The binder covers a mixed surface on a bacterial Smr domain-containing protein, where helices, strands and loops bring together leucines, phenylalanines and prolines, along with polar and positively charged side chains.

Target sequence: MPHFEDVNADKLRGSLGVTDAESVLDLRETNRPTAEASLKEMIERSRFSRGKTVAIRLAPPPEGGGETLFQPVGRMLLEAKRKGFVDRLHPLPAGDGLGFYVALAGKPQREAE

The starting design is a helical minibinder of 85 residues: MEEKVEELKKILKKVIAKKKAGGKKIAEVLGPEEQKEVFDILFALAEKTKSYDLKGKAAFLKELPYDEDSVDVLIRVMEEALEKA

Here is the predicted structure of the unmutated complex.
């Protein structure tokens, strides 16, 4: 009898976590300007290598709530995705902390050469 | 607030059904009014629960209605919101 794993709540494509990424960009102890510079550099350098997957880790909100780097980092990643530099982009699952799973597009395909 | 939770559950069921029918993009499974409704509910729940994470995720996802992963992300964000509510 076939098992019914596909009728259960399967891991969604948009739910890939830190262990599913090839590497981690750890921004949990960076200020906003440093985090933005690191992110920009990652995106720019990705244009010269194969596509890679990266988990971006951000500091959680302070106890009692408060702002994080999620929104400014998210805006940069959304712009990168709109420009074609990022193929897949979603927030990390709650169990993996605050951040994003990112599939960098890498070097442009042949037609872009 | 309980009304918003029940409405979010209804939208979630619809989105899951549309995903099973092949929908990948939010714009494919929800019309503009439904998109506004679901994000308005997510923002309201984020405010009530004081969740910057939920607010940030909703704001982020609202910018991606044509993304191939957006339905999957929307489902997860709605489920997270319901867990917090």
């Amino acid at each position: 009898m076939p098992h019914f794993e596909d009728v259960n709540a399967d891991k969604l494509r948009g739910s890939l976590g830190v262990t599913d990424a090839e590497s981690v960009l750890d921004l949990r102890e960076t200020n906003r300007p440093t985090a933005e510079a690191s992110l920009k550099e990652m995106i720019e350098r990705s244009r010269f290598s194969r596509g890679k997957t990266v988990a971006i880790r951000l500091a959680p909100p302070p106890e009692g709530g408060g702002e994080t780097l999620f929104q400014p980092v998210g805006r940069m990643l959304l712009e990168a995705k709109r420009k074609g530099f990022v193929d897949r982009l979603h927030p990390l699952p709650a169990g993996d902390g605050l951040g994003f799973y990112v599939a960098l597009a890498g070097k442009p395909q042949r037609e872009a050469e | 607030m309980e009304e918003k939770v029940e409405e979010l559950k209804k939208i979630l069921k619809k989105v899951i059904a549309k995903k099973k029918a092949g929908g990948k993009k939010i714009a494919e499974v929800l019309g503009p009014e439904e998109q506004k409704e679901v994000f308005d509910i997510l923002f309201a729940l984020a405010e009530k629960t004081k969740s910057y994470d939920l607010k940030g995720k909703a704001a982020f996802l609202k910018e991606l209605p044509y993304d191939e992963d957006s339905v999957d992300v929307l489902i997860r964000v709605m489920e997270e919101a319901l867990e917090k509510a």

Every structure and binding outcome here comes from computation, with nothing measured in the laboratory.

At the start, the binder meets the target mainly through helix 3, helix 4 and the loop between them. Its F60 rests among target L78, L89, H90, P91 and F100, while its D67 and D69 form salt bridges with target K81 and R13, respectively. Each variant is built on the best design so far and compared with it.

## Variant 1: D53E and D69E

Lengthening two acidic side chains, with D53E in helix 3 and D69E in helix 4, gives much higher predicted affinity. Binder E69 gives up the pairing with target R13, forming instead a salt bridge with target R88 and a hydrogen bond to H90, against which it also packs. Binder position 53 only grazes the target before and after. The extra reach at 69 is the likelier cause, though neither change is tested alone. Both are carried forward.

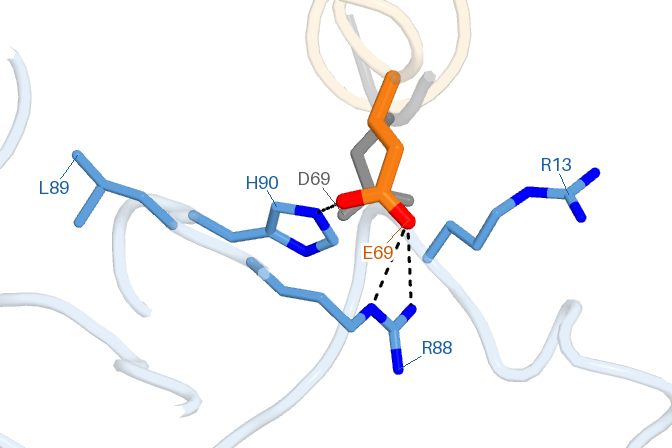
D69E, with the old side chain in gray, the new one in orange, and target R13, R88, L89 and H90 in blue. Only one of the repeated predictions is pictured each time, with dashes for its possible hydrogen bonds; the text goes by what most predictions agree on, which may be fewer bonds.

## Variant 2: Y52Q and K57R

With Y52Q and K57R, both in helix 3, predicted affinity is lower. The tyrosine lies against target P60, P61 and L98, whereas glutamine keeps only P61. Arginine stays on target P91 and reaches A94, but lacks the lysine's hydrogen bond to the backbone of target L92. Either loss could matter, and neither change is kept.

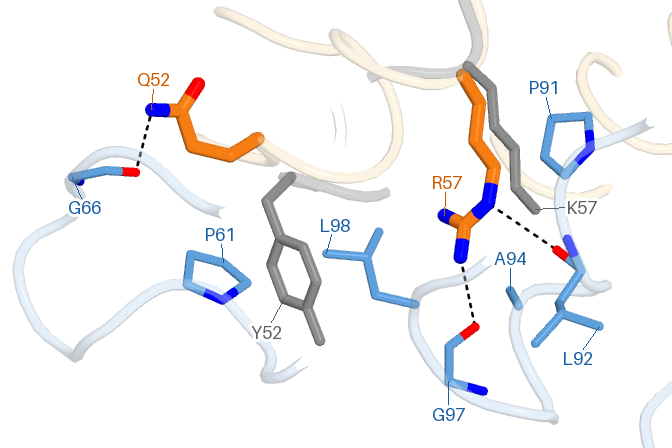
K57R and Y52Q, with target residues including P61, P91, L92 and L98.

## Variant 3: K57L

K57L on its own lowers predicted affinity sharply. Leucine contacts target F70 and P91, but has no amino group to offer the L92 backbone. The binder also shifts, and its Y52 leaves target P60 and L98 while its L64 leaves target L78. Extra nonpolar contact seems a poor substitute for a bond that may help position the helix.

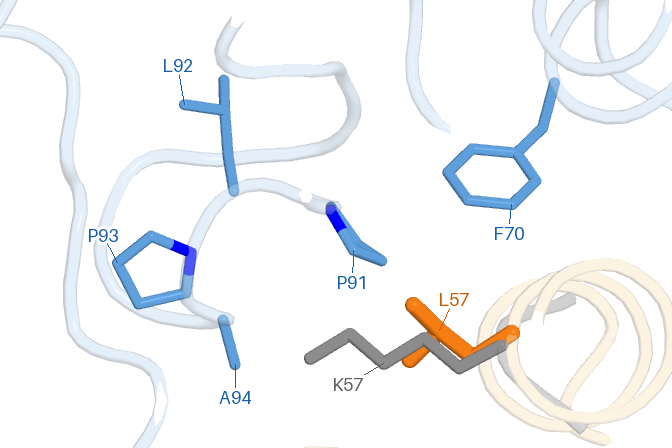
K57L beside target F70, P91 and L92.

## Variant 4: K57P

Proline at the same position, K57P, gives much lower predicted affinity. Like leucine, it touches target F70 and P91 without bonding to L92. Binder E69 loses its hydrogen bond to target H90, although some packing appears elsewhere. Proline may also strain helix 3, but the missing L92 bond is common to all the replacements so far. K57 stays.

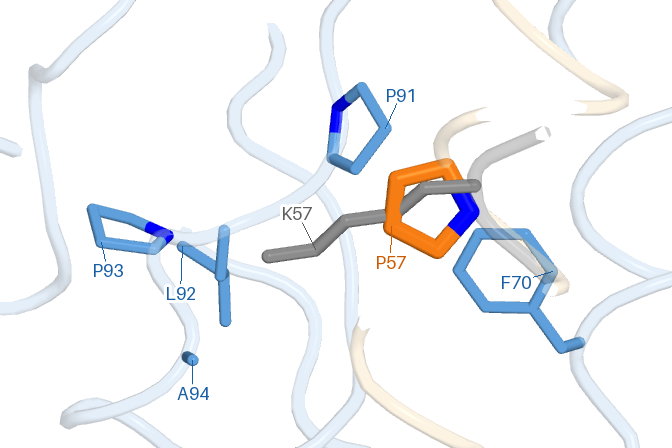
K57P with target F70 and the stretch from P91 to A94.

## Variant 5: K19R and F60Y

Combining K19R in helix 1 with F60Y in helix 3 leaves predicted affinity much lower. Binder K19 sits near the like charge of target R13, and its replacement makes no lasting contact. Binder Y60 keeps the phenylalanine's neighbours, adds target F70 and hydrogen-bonds to the backbone of target L89. These apparent gains do not explain the result. Burying a hydroxyl may cost more than its bond repays, but the two changes cannot be separated, and both are dropped.

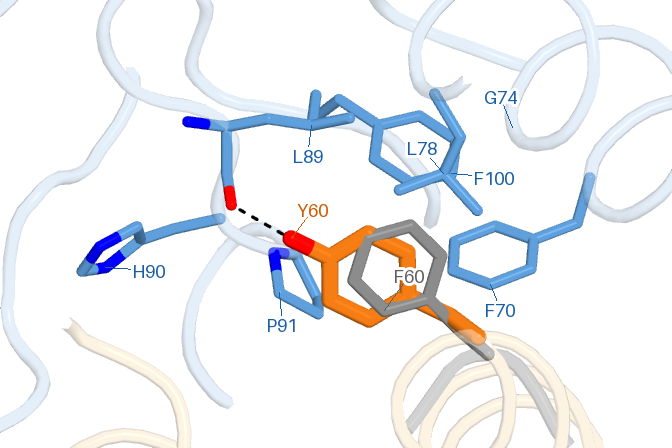
F60Y among target F70, L78, L89, P91 and F100.

## Variant 6: E53F and E63Q

E53F and E63Q remove two negative charges from helix 3, and predicted affinity falls. The new ring settles on target P60, G97 and L98, while binder Y52 loses its hold on target P60 and L98, suggesting that the rings compete for one patch. Binder Q63 still touches target L78 but cannot keep the salt bridge to target R75. Both glutamates stay.

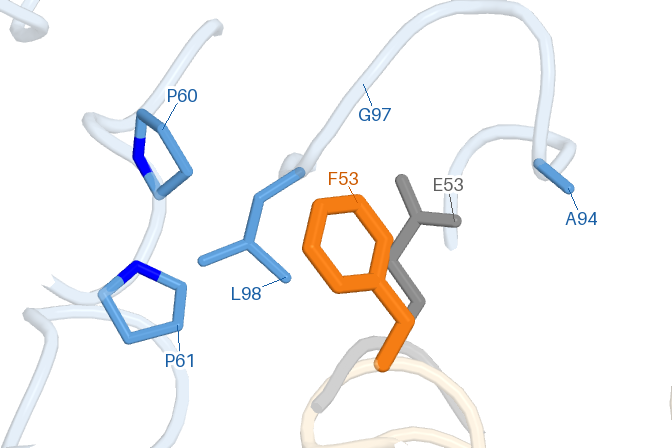
E53F near target P60, P61, G97 and L98.

## Variant 7: Y52F and E69M

For Y52F with E69M, predicted affinity is much lower. Without its hydroxyl, the ring at binder position 52 rests on target P61 and G66, away from P60 and L98. Methionine lies against target R13 and R88, but reproduces neither the glutamate's salt bridge to R88 nor its hydrogen bond to H90. Both losses plausibly contribute, and the pair is set aside.

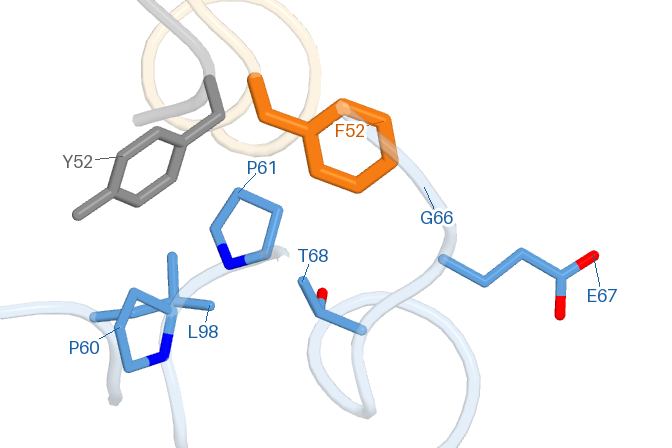
Y52F with target P60, P61, G66 and L98.

## Variant 8: Y52M and L64W

Pairing Y52M with L64W, in the loop after helix 3, brings a large drop in predicted affinity. Of the tyrosine's target partners, methionine retains only P61. Tryptophan touches target L78 just as leucine does, so its bulk finds no new partner. The reduced packing at 52 fits the earlier variants, though the tryptophan could share the blame. Neither is kept.

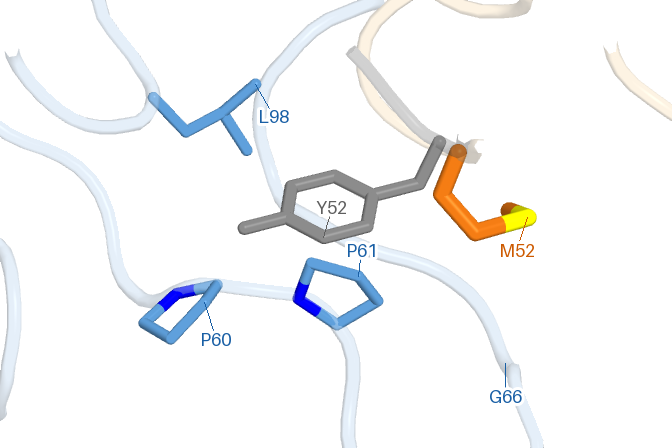
Y52M alongside target P60, P61, G66 and L98.

## Variant 9: E63A and R76Y

E63A in helix 3 and R76Y in helix 4 yield much lower predicted affinity. Beforehand, binder E63 pairs with target R75 and rests on L78, while binder R76 only brushes target G14 and S15. The variant cannot be placed reliably on the target, so its new contacts are unknown. Losing the charge or accommodating a bulky ring might be responsible, and both changes are discarded.

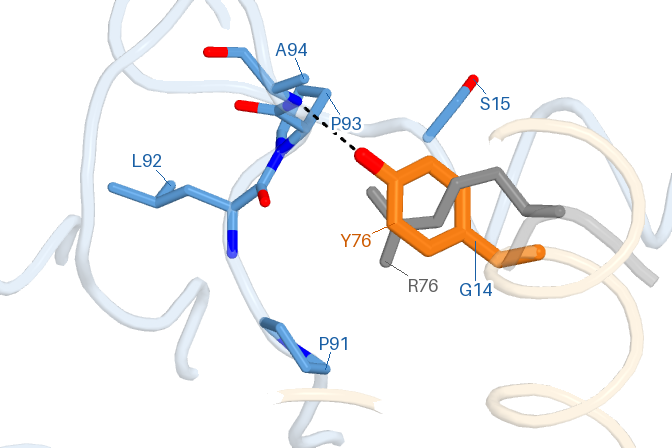
R76Y with target G14, S15 and P91 through A94.

## Variant 10: G56E and R76N

With G56E in helix 3 and R76N in helix 4, predicted affinity is higher. Glycine scarcely reaches target F70. Glutamate lays its carbon chain against target F70 and L98 and hydrogen-bonds to T68 and Q71, with its backbone also bonding to Q71. The shorter asparagine fits against target S15.

Some contacts disappear, including that of binder F60 with target L78 and the salt bridge from binder D67 to target K81. Filling the space at 56 may outweigh these losses, although its effect is not isolated. Both changes join the best design so far.

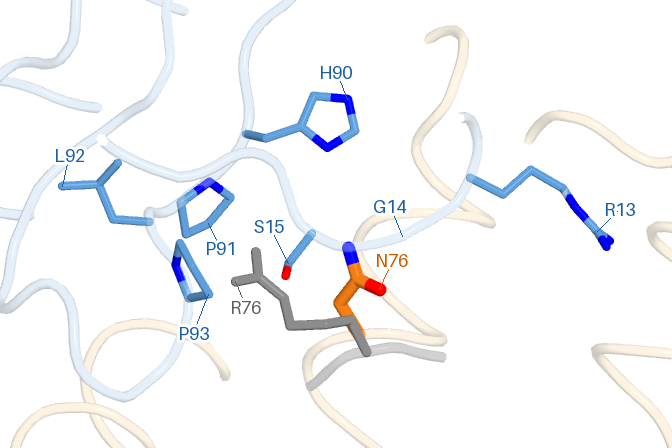
R76N near target R13, G14, S15 and P91.

## Variant 11: E68P

The loop change E68P lowers predicted affinity. Either residue hydrogen-bonds through its backbone to target K81, so the contacts offer no explanation. Proline may restrict the loop, or the lost negative charge may matter beside a basic surface. Binder E68 stays.

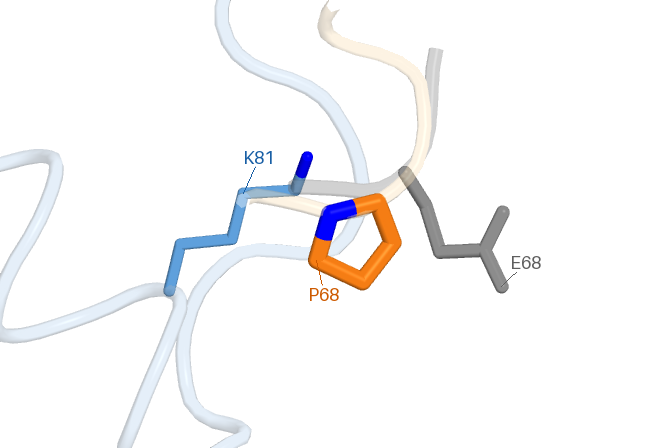
E68P beside target K81.

## Variant 12: E56I

After the single change E56I, predicted affinity is much lower, and no dependable bound arrangement emerges. Isoleucine's side chain cannot make the glutamate's hydrogen bonds to target T68 and Q71, and it branches close to the backbone. This site therefore seems to need more than nonpolar bulk, and binder E56 is retained.

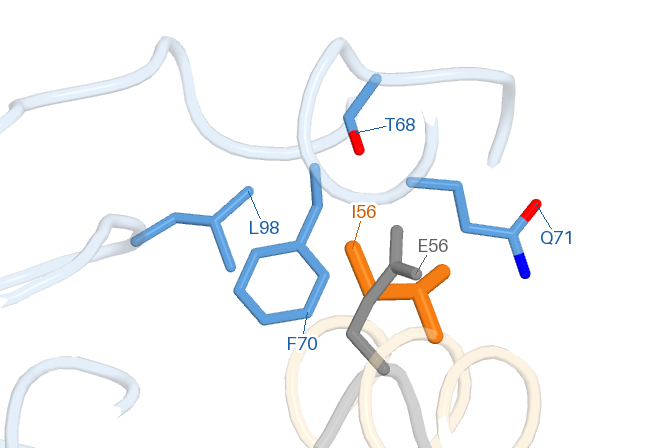
E56I with target T68, F70, Q71 and L98.

## Variant 13: Y52I and A59D

Y52I and A59D, both in helix 3, reduce predicted affinity. Isoleucine contacts target P61, G65 and G66, giving up the tyrosine's contacts with target P60 and L98. Binder position 59 only skims target Q71 in either form. Despite some new packing nearby, binder E56 loses a hydrogen bond to target Q71, and binder E68 loses its bond to target K81. The effects appear to spread beyond the changed sites, and neither change is kept.

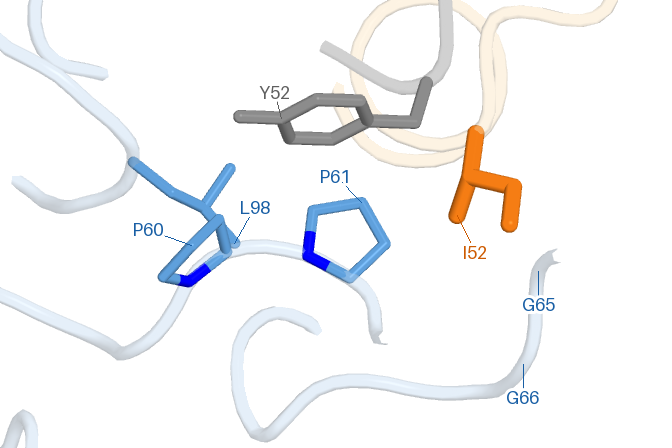
Y52I near target P60, P61, G65, G66 and L98.

## Variant 14: F60T and V73T

Introducing two threonines, F60T in helix 3 and V73T in helix 4, makes predicted affinity much lower. In the best design so far, binder F60 nestles among target F70, G74, L89, P91 and F100, and binder V73 covers target H90 and P91. The variant's placement is too uncertain to assign contacts. Small, polar threonines probably cannot sustain this nonpolar centre, and the pair is rejected.

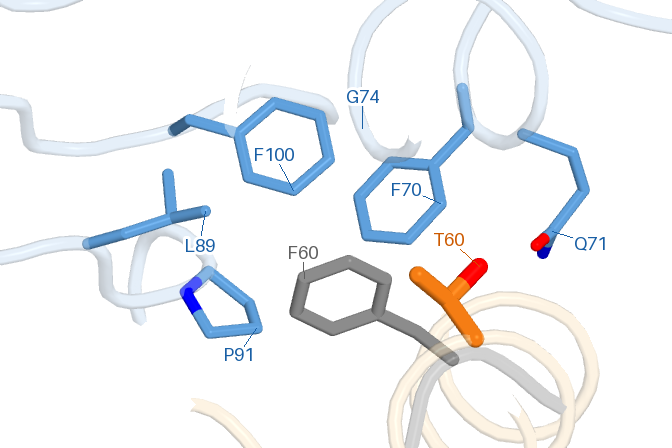
F60T, overlaid on the earlier design's pose, with target F70, G74, L89, P91 and F100.

## Variant 15: I16R

I16R, in helix 1, raises predicted affinity. Neither residue makes a persistent target contact, so there is no direct explanation. Elsewhere, binder D67 and E69 both gain salt bridges to target K81, while binder E68 loses its backbone bond to that lysine. An indirect effect on how the binder sits is possible. R16 is carried forward.

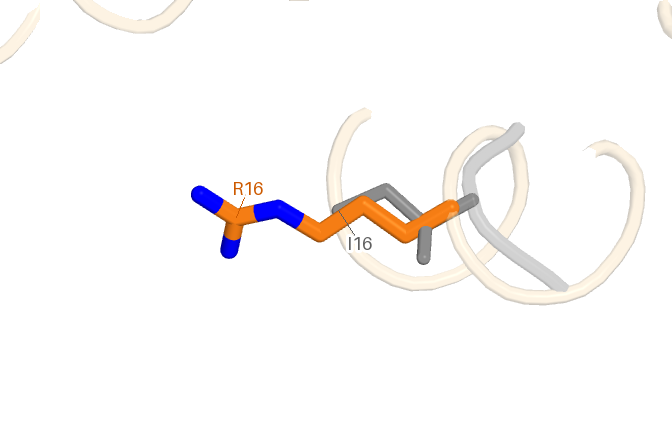
I16R, with no target residue close enough to be drawn.

## Variant 16: E53R and K57E

Reversing two charges in helix 3, through E53R and K57E, sends predicted affinity much lower. Binder E57 still touches target P91 but loses the bond to the L92 backbone. Binder R53 now bonds to the backbones of target L92 and G97, yet the binder shifts: its E56 leaves target L98, and its E69 loses links to target K81 and H90. Reaching L92 from another position apparently does not preserve the wider interface. Both changes are dropped.

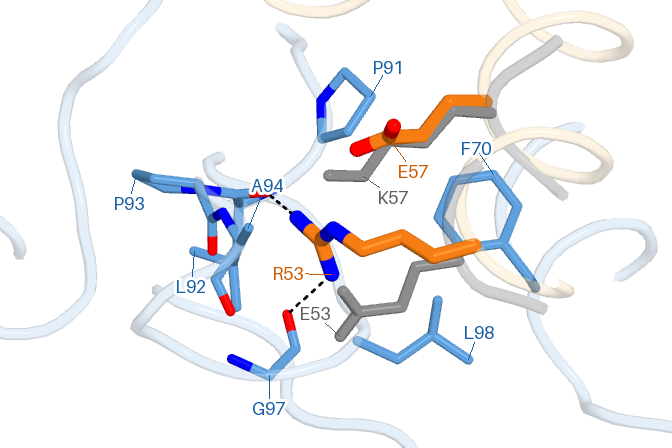
E53R and K57E with target P91, L92, A94, G97 and L98.

## Variant 17: D67Y and N76A

When D67Y in the loop accompanies N76A in helix 4, predicted affinity is much lower. Tyrosine trades the salt bridge with target K81 for packing on target L78. Alanine loses the asparagine's bond to the target G14 backbone and its contact with S15. Binder E69 also loses its salt bridges to target K81 and R88. The thinner polar network is a likely cause, and neither change is kept.

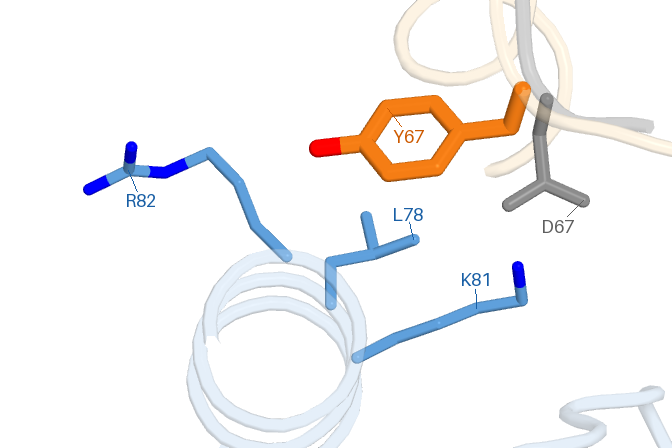
D67Y beside target L78, K81 and R82.

## Variant 18: K19R and E80S

K19R in helix 1 and E80S in helix 4 together give much lower predicted affinity. Binder position 19 goes from no stable contact to grazing target L12, and serine hardly reaches target A94, where the glutamate rests. Binder E69 also loses its salt bridge to target K81 and its bond to the L89 backbone. The local differences seem small for such a drop, so these distant losses may matter. The pair is set aside.

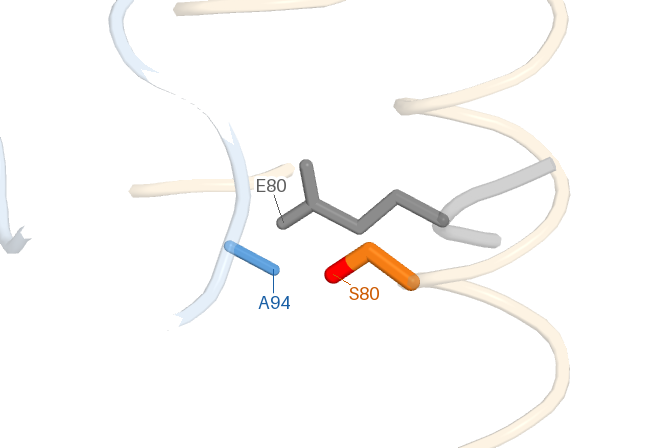
E80S next to target A94.

## What this target wants from a binder

The best design overall is variant 15, which carries I16R, D53E, G56E, D69E and R76N. Its predicted affinity is much higher than that of the starting design, and its interface is modelled with confidence.

Final sequence: MEEKVEELKKILKKVRAKKKAGGKKIAEVLGPEEQKEVFDILFALAEKTKSYELKEKAAFLKELPYDEESVDVLINVMEEALEKA

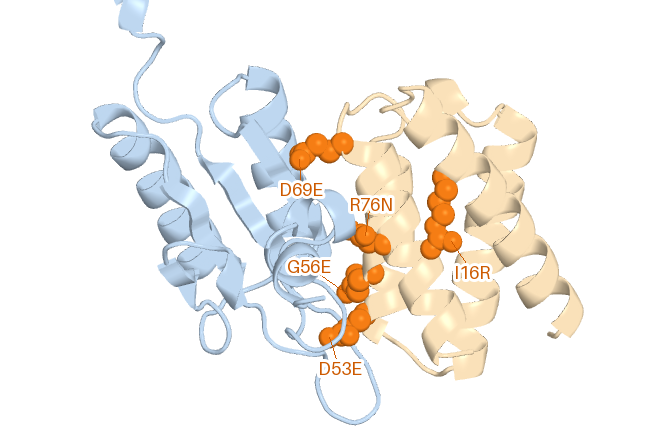
The whole final complex, with the target in pale blue, the binder in pale orange and the side chains that differ from the start as orange spheres.

The predictions favor a nonpolar centre, with phenylalanine at binder position 60 against target F70, L89, P91 and F100, and valine at binder position 73 over target H90 and P91. At binder position 52 they favor tyrosine, the only residue tried there that spans target P60, P61 and L98. These preferences come from paired changes, so each remains an inference.

Around that centre, they favor polar side chains of suitable reach. Single changes support binder E56, which bonds to target T68 and Q71, and binder K57, which bonds to the target L92 backbone. Paired changes point to acidic binder D67 and E69 facing target K81, with E69 also engaging target R88 and H90, and to binder N76 and E80 beside target S15 and A94. Arginine at binder position 16 improves predicted affinity without steady contact of its own.

The predictions disfavor trading these polar links for nonpolar bulk, placing proline at binder position 57 or 68, and reversing the charges at 53 and 57 together. More tentatively, they also disfavor a second ring beside binder Y52 and a hydroxyl at binder position 60. Several variants gain contacts yet lose predicted affinity, so each new contact has to be weighed against what it displaces.